# Antibody Fv variants against zebrafish TBCC domain-containing protein 1

The starting design was an antibody Fv modelled against the strands and adjoining loops of TBCC domain-containing protein 1 (tbccd1) from Danio rerio. All structures and binding effects described here were computed rather than measured.

Target sequence: PPGSRLVLMSQVCKQTLAKDSEKLNDVNIKLHRCSEAFIYLLSPLWSVTLDKCRNSTLVLGPVRTSVHIQSCENVRVVCVAGRLTIGGSFNCTIHSLTPTRPLLLPGNASLTLGPFHTQYPTLEDHMASAGLAVVPNLWNQPLLFGV

Starting design: VH: QVQLVQSGAEVKKPGASVKVSCKASGYTFTRYAMNWMRQAPGQGLEWMGWISPIFTDEAYADKFQGRVTFTLDTSISTAYMELSRLRSDDTAVYYCARDYGFVKHEFDYWGQGTLVTVSS VL: DVVMTQSPLSLPVTLGQPASISCRSSQSLVHWDGKTYLHWYLQKPGQSPQLLIYKVSNRDSGVPDRFSGSGSGTDFTLKISRVEAEDVGVYYCMQGFVYPYTFGQGTKLEIK

Predicted structure:
């Protein structure tokens, strides 16, 4: 069933990790304390949490529900997501397509937001599968909360 | 069919720079990462790093960080490796190699190699 | 850095006989996805390397079935069931698991 599985990726360091769509469909992903890594999860995903990651690049397939970025440093994230929340993060760059206003919680500094700017062969099919095929992009309309 | 054709041999003096080209054909250049290796005369293989046109990412082995730069020209399906502040121990044959798929860590096609000789 | 150690470094073989090459890594090459990122390459005289075996035991397209790979964790083996003249060259194992990617020293296979 969609959204029923969790994959924890902890301490992925100094490596390139790529997964395609066949086995990660509708999975919840938690990336925890990853560093100096390039992580490509090119599947329609249910949710993604990045926690305490640093010096890394994350490229995600469309995320049906939410991407939550917390306590990250020097991280670049590229995603299509239903919702985007960022807190406690320093010197991070997020390029997104999201139909809701990005939520910026306390503790962020030197945060760069930009529009989604990437492509891969099955992206359109994955966006349809995640319910994000034809949606407005509100990347530039963040909502500040508790700041 | 997949083919990687590299530029010709070069002779350089210590302190100079060299730029080796690798022209790809027979596949969609922008779907695969390109890796660079070198092989000193009579020695084994050494990985230098990679560059990907898909997400504009690149990584360098620590040994070469600060001296090597990878670039791409996607309009002519060509990858480049530039190594600066050359030393005599940089004398080697330099290879480009395609990474099968994206980051499979499998180098399925290699260029013919480019001999770079560094001598005073 | 992950050190890849091959043995033997020189392997004279009589035509038609089997050959076996060992490769040991200084740490496990098993990824959290359960796959093992150990590959074998052959560099024939005067040529660039060519992929033979990927992820321990999978033959690349066009590689004859007399080549087989096995192993797990840190210990890996490449076997040639019947050596042919075209098999002459230097065999390298490589780990594609963590940066920097590293190769073994090479095993030079020669016909006696």
């Amino acid at each position: 069933p969609p959204g029923s599985r969790l994959v924890l990726m902890s301490q992925v360091c100094k490596q390139t990790l790529a997964k395609d769509s066949e086995k990660l469909n509708d999975v919840n992903i938690k990336l925890h304390r990853c560093s100096e890594a390039f992580i490509y999860l090119l599947s329609p995903l249910w949710s993604v949490t990045l926690d305490k990651c640093r010096n890394s690049t994350l490229v995600l397939g469309p995320v049906r529900t939410s991407v939550h970025i917390q306590s990250c440093e020097n991280v670049r994230v590229v995603c299509v997501a239903g919702r985007l929340t960022i807190g406690g993060s320093f010197n991070c760059t997020i390029h997104s397509l999201t139909p809701t206003r990005p939520l910026l919680l306390p503790g962020n500094a030197s945060l760069t937001l930009g529009p989604f700017h990437t492509q891969y062969p099955t992206l359109e099919d994955h966006m349809a599968s995640a319910g994000l095929a034809v949606v407005p992009n509100l990347w530039n309309q963040p909502l500040l909360f508790g700041v | 069919q997949v083919q990687l054709v590299q530029s010709g041999a070069e002779v350089k003096k210590p302190g100079a720079s060299v730029k080796v080209s690798c022209k790809a054909s027979g596949y969609t250049f922008t779907r695969y990462a390109m890796n660079w290796m070198r092989q000193a005369p009579g020695q084994g293989l050494e990985w230098m790093g990679w560059i990907s046109p898909i997400f504009t990412d690149e990584a360098y082995a620590d040994k070469f960080q600060g001296r090597v730069t990878f670039t791409l020209d996607t309009s002519i399906s060509t990858a480049y490796m530039e190594l600066s502040r050359l030393r005599s121990d940089d004398t080697a044959v330099y290879y480009c190699a395609r990474d099968y798929g994206f980051v499979k860590h499998e180098f399925d096609y290699w260029g013919q190699g480019t001999l770079v000789t560094v001598s005073s | 850095d992950v050190v890849m150690t091959q043995s033997p470094l020189s392997l004279p073989v009589t035509l038609g006989q089997p050959a076996s090459i060992s490769c040991r890594s200084s740490q496990s090459l098993v990824h959290w996805d359960g796959k093992t990122y150990l590959h074998w390459y052959l560099q024939k005289p005067g040529q660039s390397p060519q992929l033979l075996i990927y992820k321990v035991s999978n033959r690349d397209s066009g590689v004859p079935d007399r080549f087989s790979g096995s192993g797990s964790g840190t210990d890996f083996t490449l076997k040639i069931s019947r050596v042919e003249a075209e098999d002459v060259g230097v065999y390298y194992c490589m780990q594609g698991f963590v940066y920097p990617y590293t190769f073994g020293q090479g095993t030079k296979l020669e016909i006696k």

Numbering is sequential along each chain. In CDR-H2, heavy Phe55 lay against target Tyr40, Leu42, Val59 and Thr118, while heavy Trp50, Asp57 and Ala59 gathered around target Phe38. From CDR-H3, heavy Phe102 reached target Ala18 and Tyr40. Light CDR-L1 met target Met9, Gln15, Leu17 and Lys19, and light Tyr99 in CDR-L3 ran alongside target Lys14 to Thr16.

## Heavy W50L/I54L and light V98Y

With heavy W50L/I54L and light V98Y, predicted affinity decreased sharply. Originally, heavy Trp50 rested on target Phe38, heavy Ile54 grazed target Gln119, and light Val98 met target Gln15. The candidate could not be placed reliably. Losing aromatic packing at Phe38 may have hurt, but no mutation was isolated.

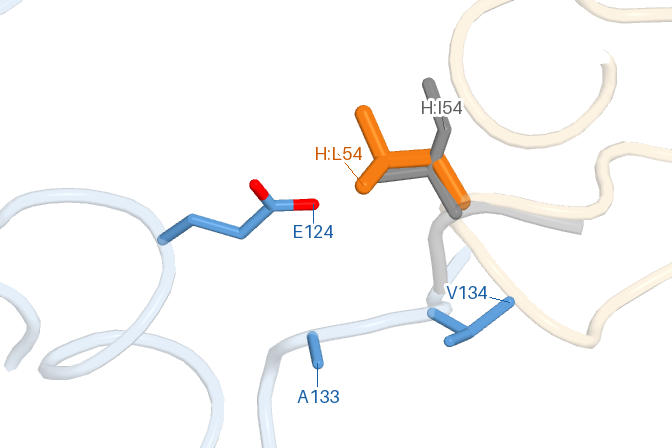
Heavy I54L near target Glu124, Ala133 and Val134, with the old binder overlaid on the new pose (old side chain gray, new orange, target blue). Only one of the repeated predictions is pictured each time, with dashes for its possible hydrogen bonds; some don't hold up in repeat predictions, and the text doesn't count them.

## Heavy I54S and light V98H

Pairing heavy I54S with light V98H sent computed binding far down. Both put polar groups in place of hydrophobic ones, beside target Gln119 and Gln15 respectively. No dependable pose emerged to show which mattered, and the starting design remained the parent sequence.

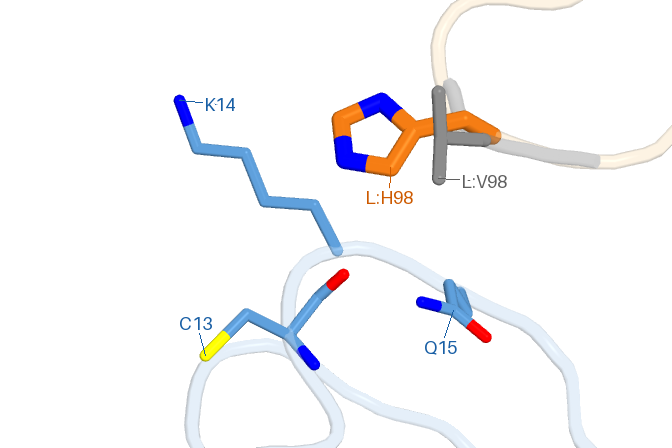
Light V98H with target Cys13, Lys14 and Gln15.

## Heavy F55R/D57H

The heavy F55R/D57H candidate was expected to be a much weaker binder. Heavy Phe55 had covered a largely hydrophobic patch, while heavy Asp57 hydrogen-bonded to target Tyr40 and formed a salt bridge with target Arg76. The new placement was uncertain, but adding a positive charge near Arg76 while removing its acidic partner was plausibly costly.

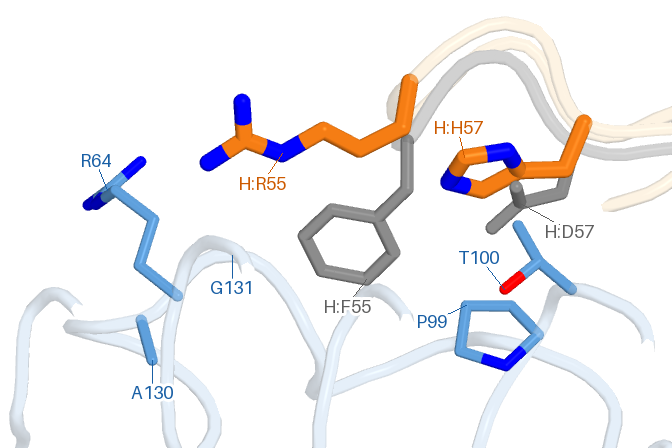
Heavy F55R/D57H near target Arg64, Pro99 and Thr100, with the old binder overlaid on the new pose.

## Heavy A59K and light W32T/V98Y

Predicted affinity increased with heavy A59K and light W32T/V98Y. Heavy Lys59 kept alanine's contact with target Phe38. Light Thr32 gave up tryptophan's packing on target Met9, Leu17 and Lys19, and light Asp33 also stopped packing on Lys19. Light Tyr98 only brushed target Cys13 to Gln15. These thinner contacts did not explain the gain, and no mutation could be credited alone. All three entered the parent sequence.

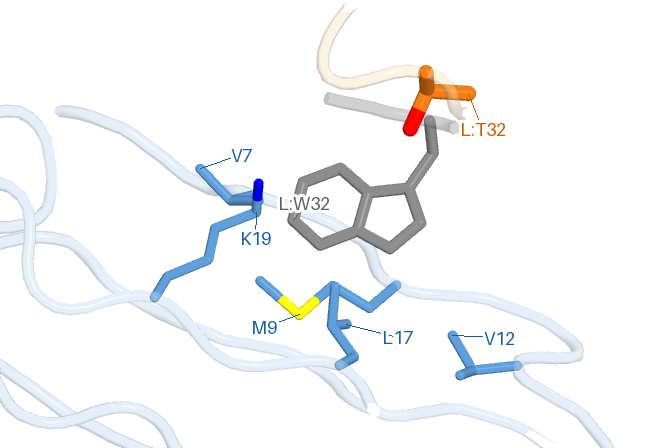
Light W32T with target Met9, Leu17 and Lys19.

## Heavy F102M

Computed binding went down with heavy F102M. The ring had leaned on target Tyr40, whereas methionine lay against Leu42. Packing also disappeared between heavy His105 and target Thr16, and between light Tyr99 and target Phe38. A flexible chain may have braced this region less well than a flat ring.

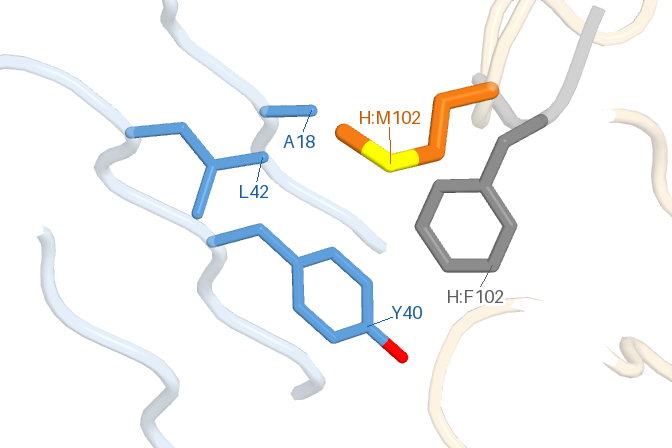
Heavy F102M with target Ala18, Tyr40 and Leu42.

## Heavy K59A and light T32K/Y98V

Heavy K59A with light T32K/Y98V caused a large decrease in predicted affinity and left no trustworthy pose. Two mutations restored starting residues, beside target Phe38 and Gln15. The third put lysine at light position 32, where tryptophan had once touched target Lys19. Charge repulsion was a possible cause, but could not be separated from the reversions.

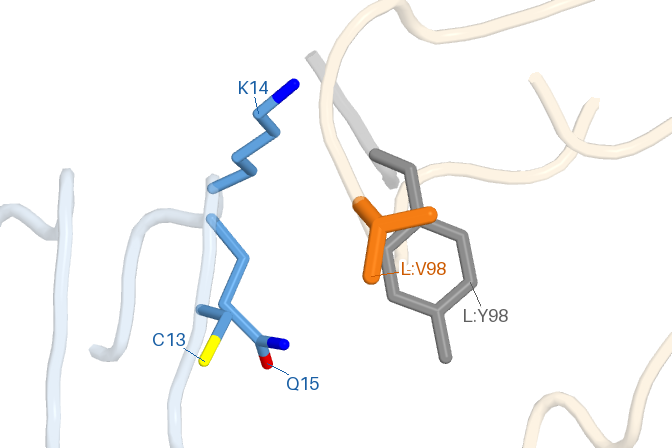
Light Y98V with target Cys13, Lys14 and Gln15.

## Light Y99D

Light Y99D was expected to make a far weaker binder. The tyrosine had packed against target Lys14, Gln15 and Phe38, hydrogen-bonded to Thr16, and paired backbone to backbone with Lys14. The candidate had no reliable placement. Short, charged aspartate probably could not span the surface that the ring had covered.

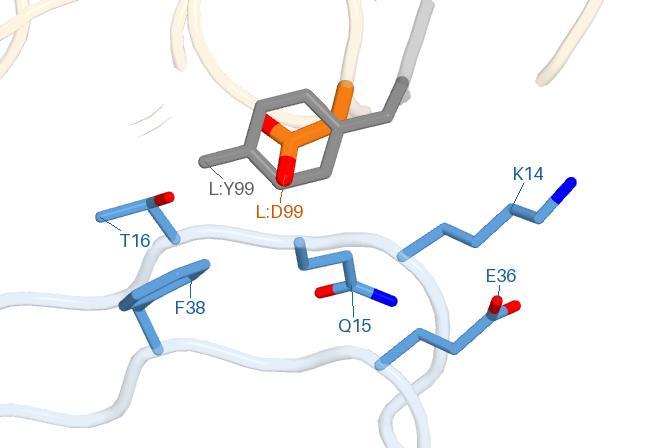
Light Y99D with target Lys14, Gln15, Thr16, Glu36 and Phe38.

## Heavy F102Y

Computed binding went up substantially with heavy F102Y, which joined the parent sequence. Where phenylalanine had packed only against target Tyr40, tyrosine also reached Ala18 and Leu42. Heavy Thr56 gained a backbone hydrogen bond to target Arg76, although heavy Asp57 lost its salt bridge there and heavy His105 loosened from target Thr16. Keeping the ring and adding a hydroxyl apparently seated this side chain better.

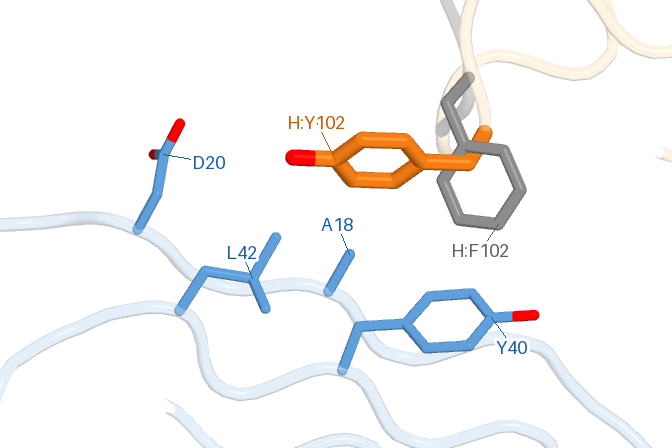
Heavy F102Y with target Ala18, Asp20, Tyr40 and Leu42.

## Heavy H105L

Heavy H105L left predicted affinity about the same and was not kept. Histidine had by now only skimmed target Thr16, and leucine found no lasting contact, suggesting a peripheral position. Some packing on target Phe38 and Ala18 vanished, perhaps offset by heavy Asp62 no longer sitting near the like-charged target Glu36.

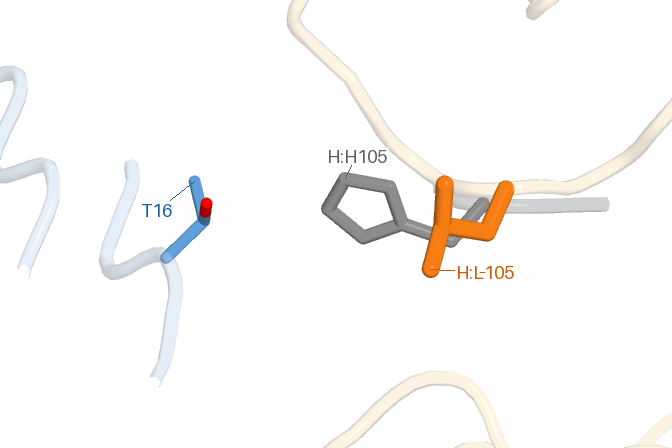
Heavy H105L with target Thr16.

## Heavy E58W

Computed binding hardly moved with heavy E58W. Glutamate and tryptophan each merely grazed target Phe38, so the extra bulk seemingly found nothing to fill. Heavy Tyr102 lost its packing on target Tyr40 without evident cost. The parent sequence kept glutamate.

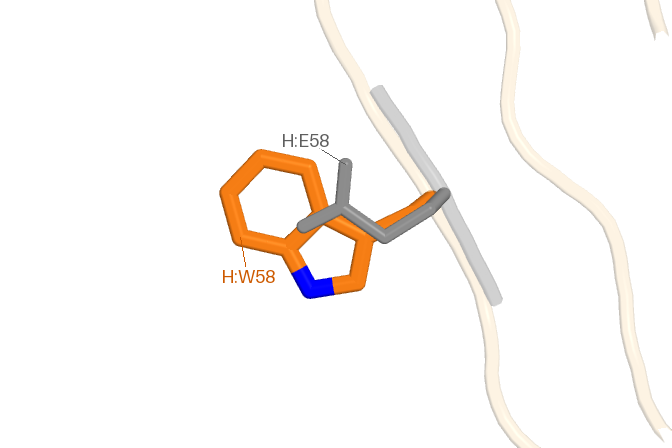
Heavy E58W, with no target residue close enough to draw.

## Light F97H

The light F97H candidate was expected to be a stronger binder and became the parent sequence. Phenylalanine had pressed against target Gln15, while histidine made only glancing contact with Lys14 and Gln15. A smaller, more polar ring may have suited these polar neighbours, though the contacts alone did not explain the gain.

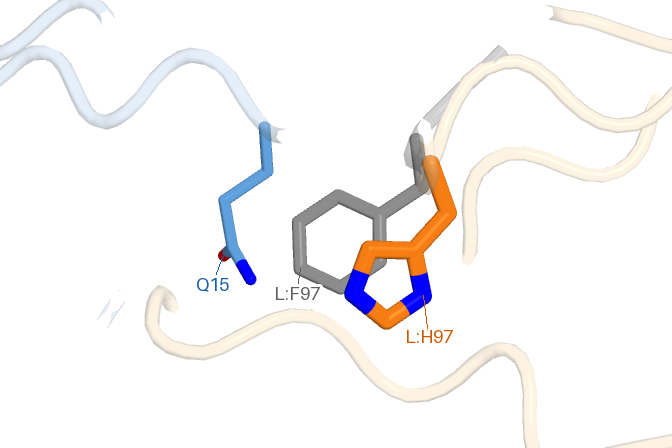
Light F97H with target Gln15.

## Light H31L

Predicted affinity was essentially unchanged by light H31L, which was not carried forward. Histidine had hydrogen-bonded to target Gln15 and the Thr16 backbone and rested on Leu17, and leucine retained none of this. New packing may have compensated: heavy Val103 met target Ala18 and Tyr40, and light Tyr98 met target Gln15.

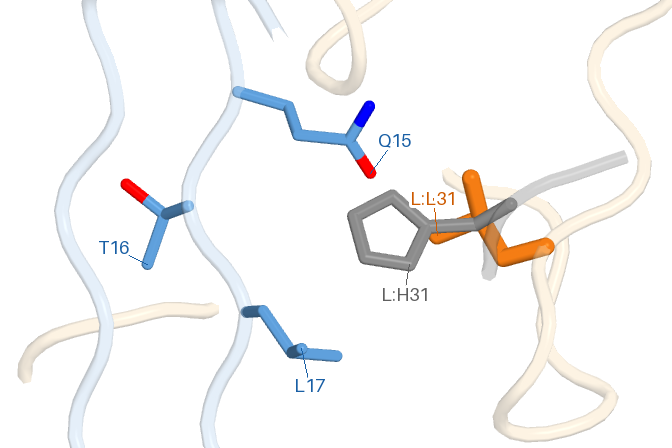
Light H31L with target Gln15, Thr16 and Leu17.

## Light D33M

With light D33M, computed binding went down steeply. Aspartate had just brushed target Leu17, whereas methionine packed against Met9 and Lys19. However, light His31 lost its hydrogen bond to the target Thr16 backbone, and heavy-chain contacts rearranged, with Tyr102 leaving target Leu42. Removing a negative charge near Lys19, its salt-bridge partner in the starting design, may also have hurt.

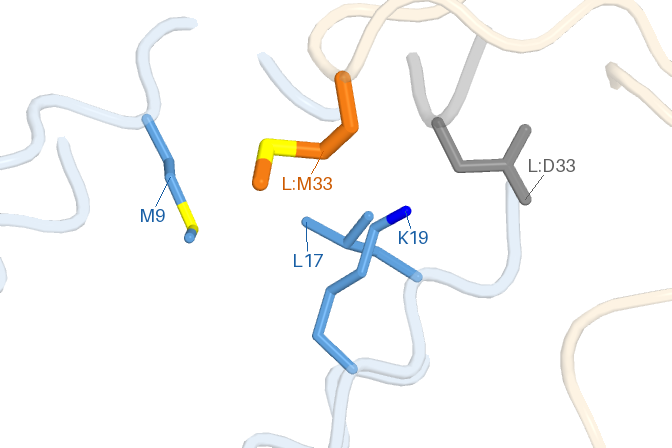
Light D33M with target Met9, Leu17 and Lys19.

## Heavy E58I and light Y98M/Y101L

Predicted affinity held roughly level with heavy E58I and light Y98M/Y101L. Heavy Ile58 still skimmed target Phe38, light Met98 preserved packing on target Lys14, and light Leu101 lost a faint contact with target Thr16. Target Arg76 traded hydrogen bonds with the heavy backbone for the heavy Asp57 salt bridge, possibly an even exchange. None of these mutations was kept.

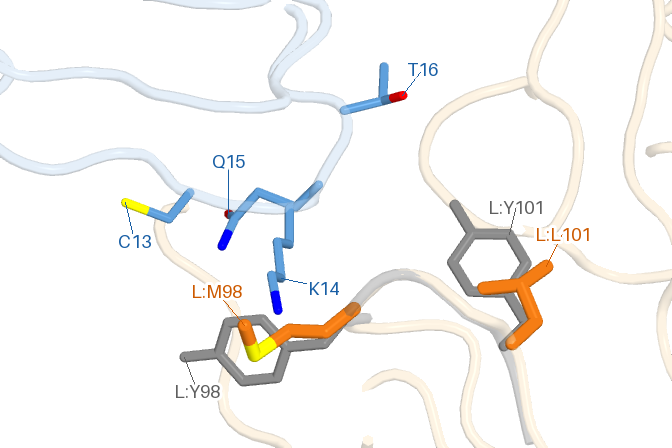
Light Y98M/Y101L with target Cys13, Lys14, Gln15 and Thr16.

## Heavy A59K/F102Y and light W32T/F97H/V98Y

The best candidate overall carried heavy A59K/F102Y and light W32T/F97H/V98Y, and was expected to be a much stronger binder than the start. In its confidently modelled interface, heavy Tyr102 also hydrogen-bonded to target Asp20, and light Thr32 now engaged target Gln15 and Leu17.

Final design: VH: QVQLVQSGAEVKKPGASVKVSCKASGYTFTRYAMNWMRQAPGQGLEWMGWISPIFTDEKYADKFQGRVTFTLDTSISTAYMELSRLRSDDTAVYYCARDYGYVKHEFDYWGQGTLVTVSS VL: DVVMTQSPLSLPVTLGQPASISCRSSQSLVHTDGKTYLHWYLQKPGQSPQLLIYKVSNRDSGVPDRFSGSGSGTDFTLKISRVEAEDVGVYYCMQGHYYPYTFGQGTKLEIK

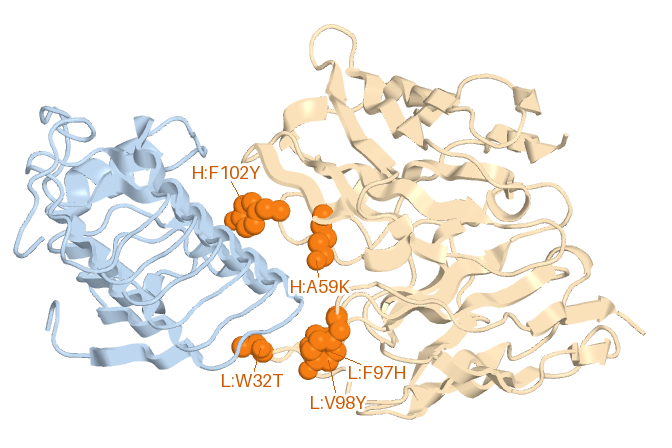
The final complex, with the target pale blue, the binder pale orange and side chains that differ from the start as orange spheres.

## What this target wanted from a binder

The predictions favored aromatic side chains across the target's strands, most clearly tyrosine at heavy 102, over target Ala18, Tyr40 and Leu42, and at light 99, between target Lys14 and Phe38. Heavy Trp50, Phe55 and Asp57 also looked worth keeping, though they were changed only in combinations. On the polar edge, histidine was preferred to phenylalanine at light 97, while heavy Lys59 with light Thr32 and Tyr98 was favored as a set.

Heavy 58 and 105 and light 31 tolerated the replacements tried without gaining from them. The predictions argued against methionine at heavy 102 or in place of light Asp33, against aspartate at light 99 and, less certainly, against new positive charge near target Arg76 or Lys19.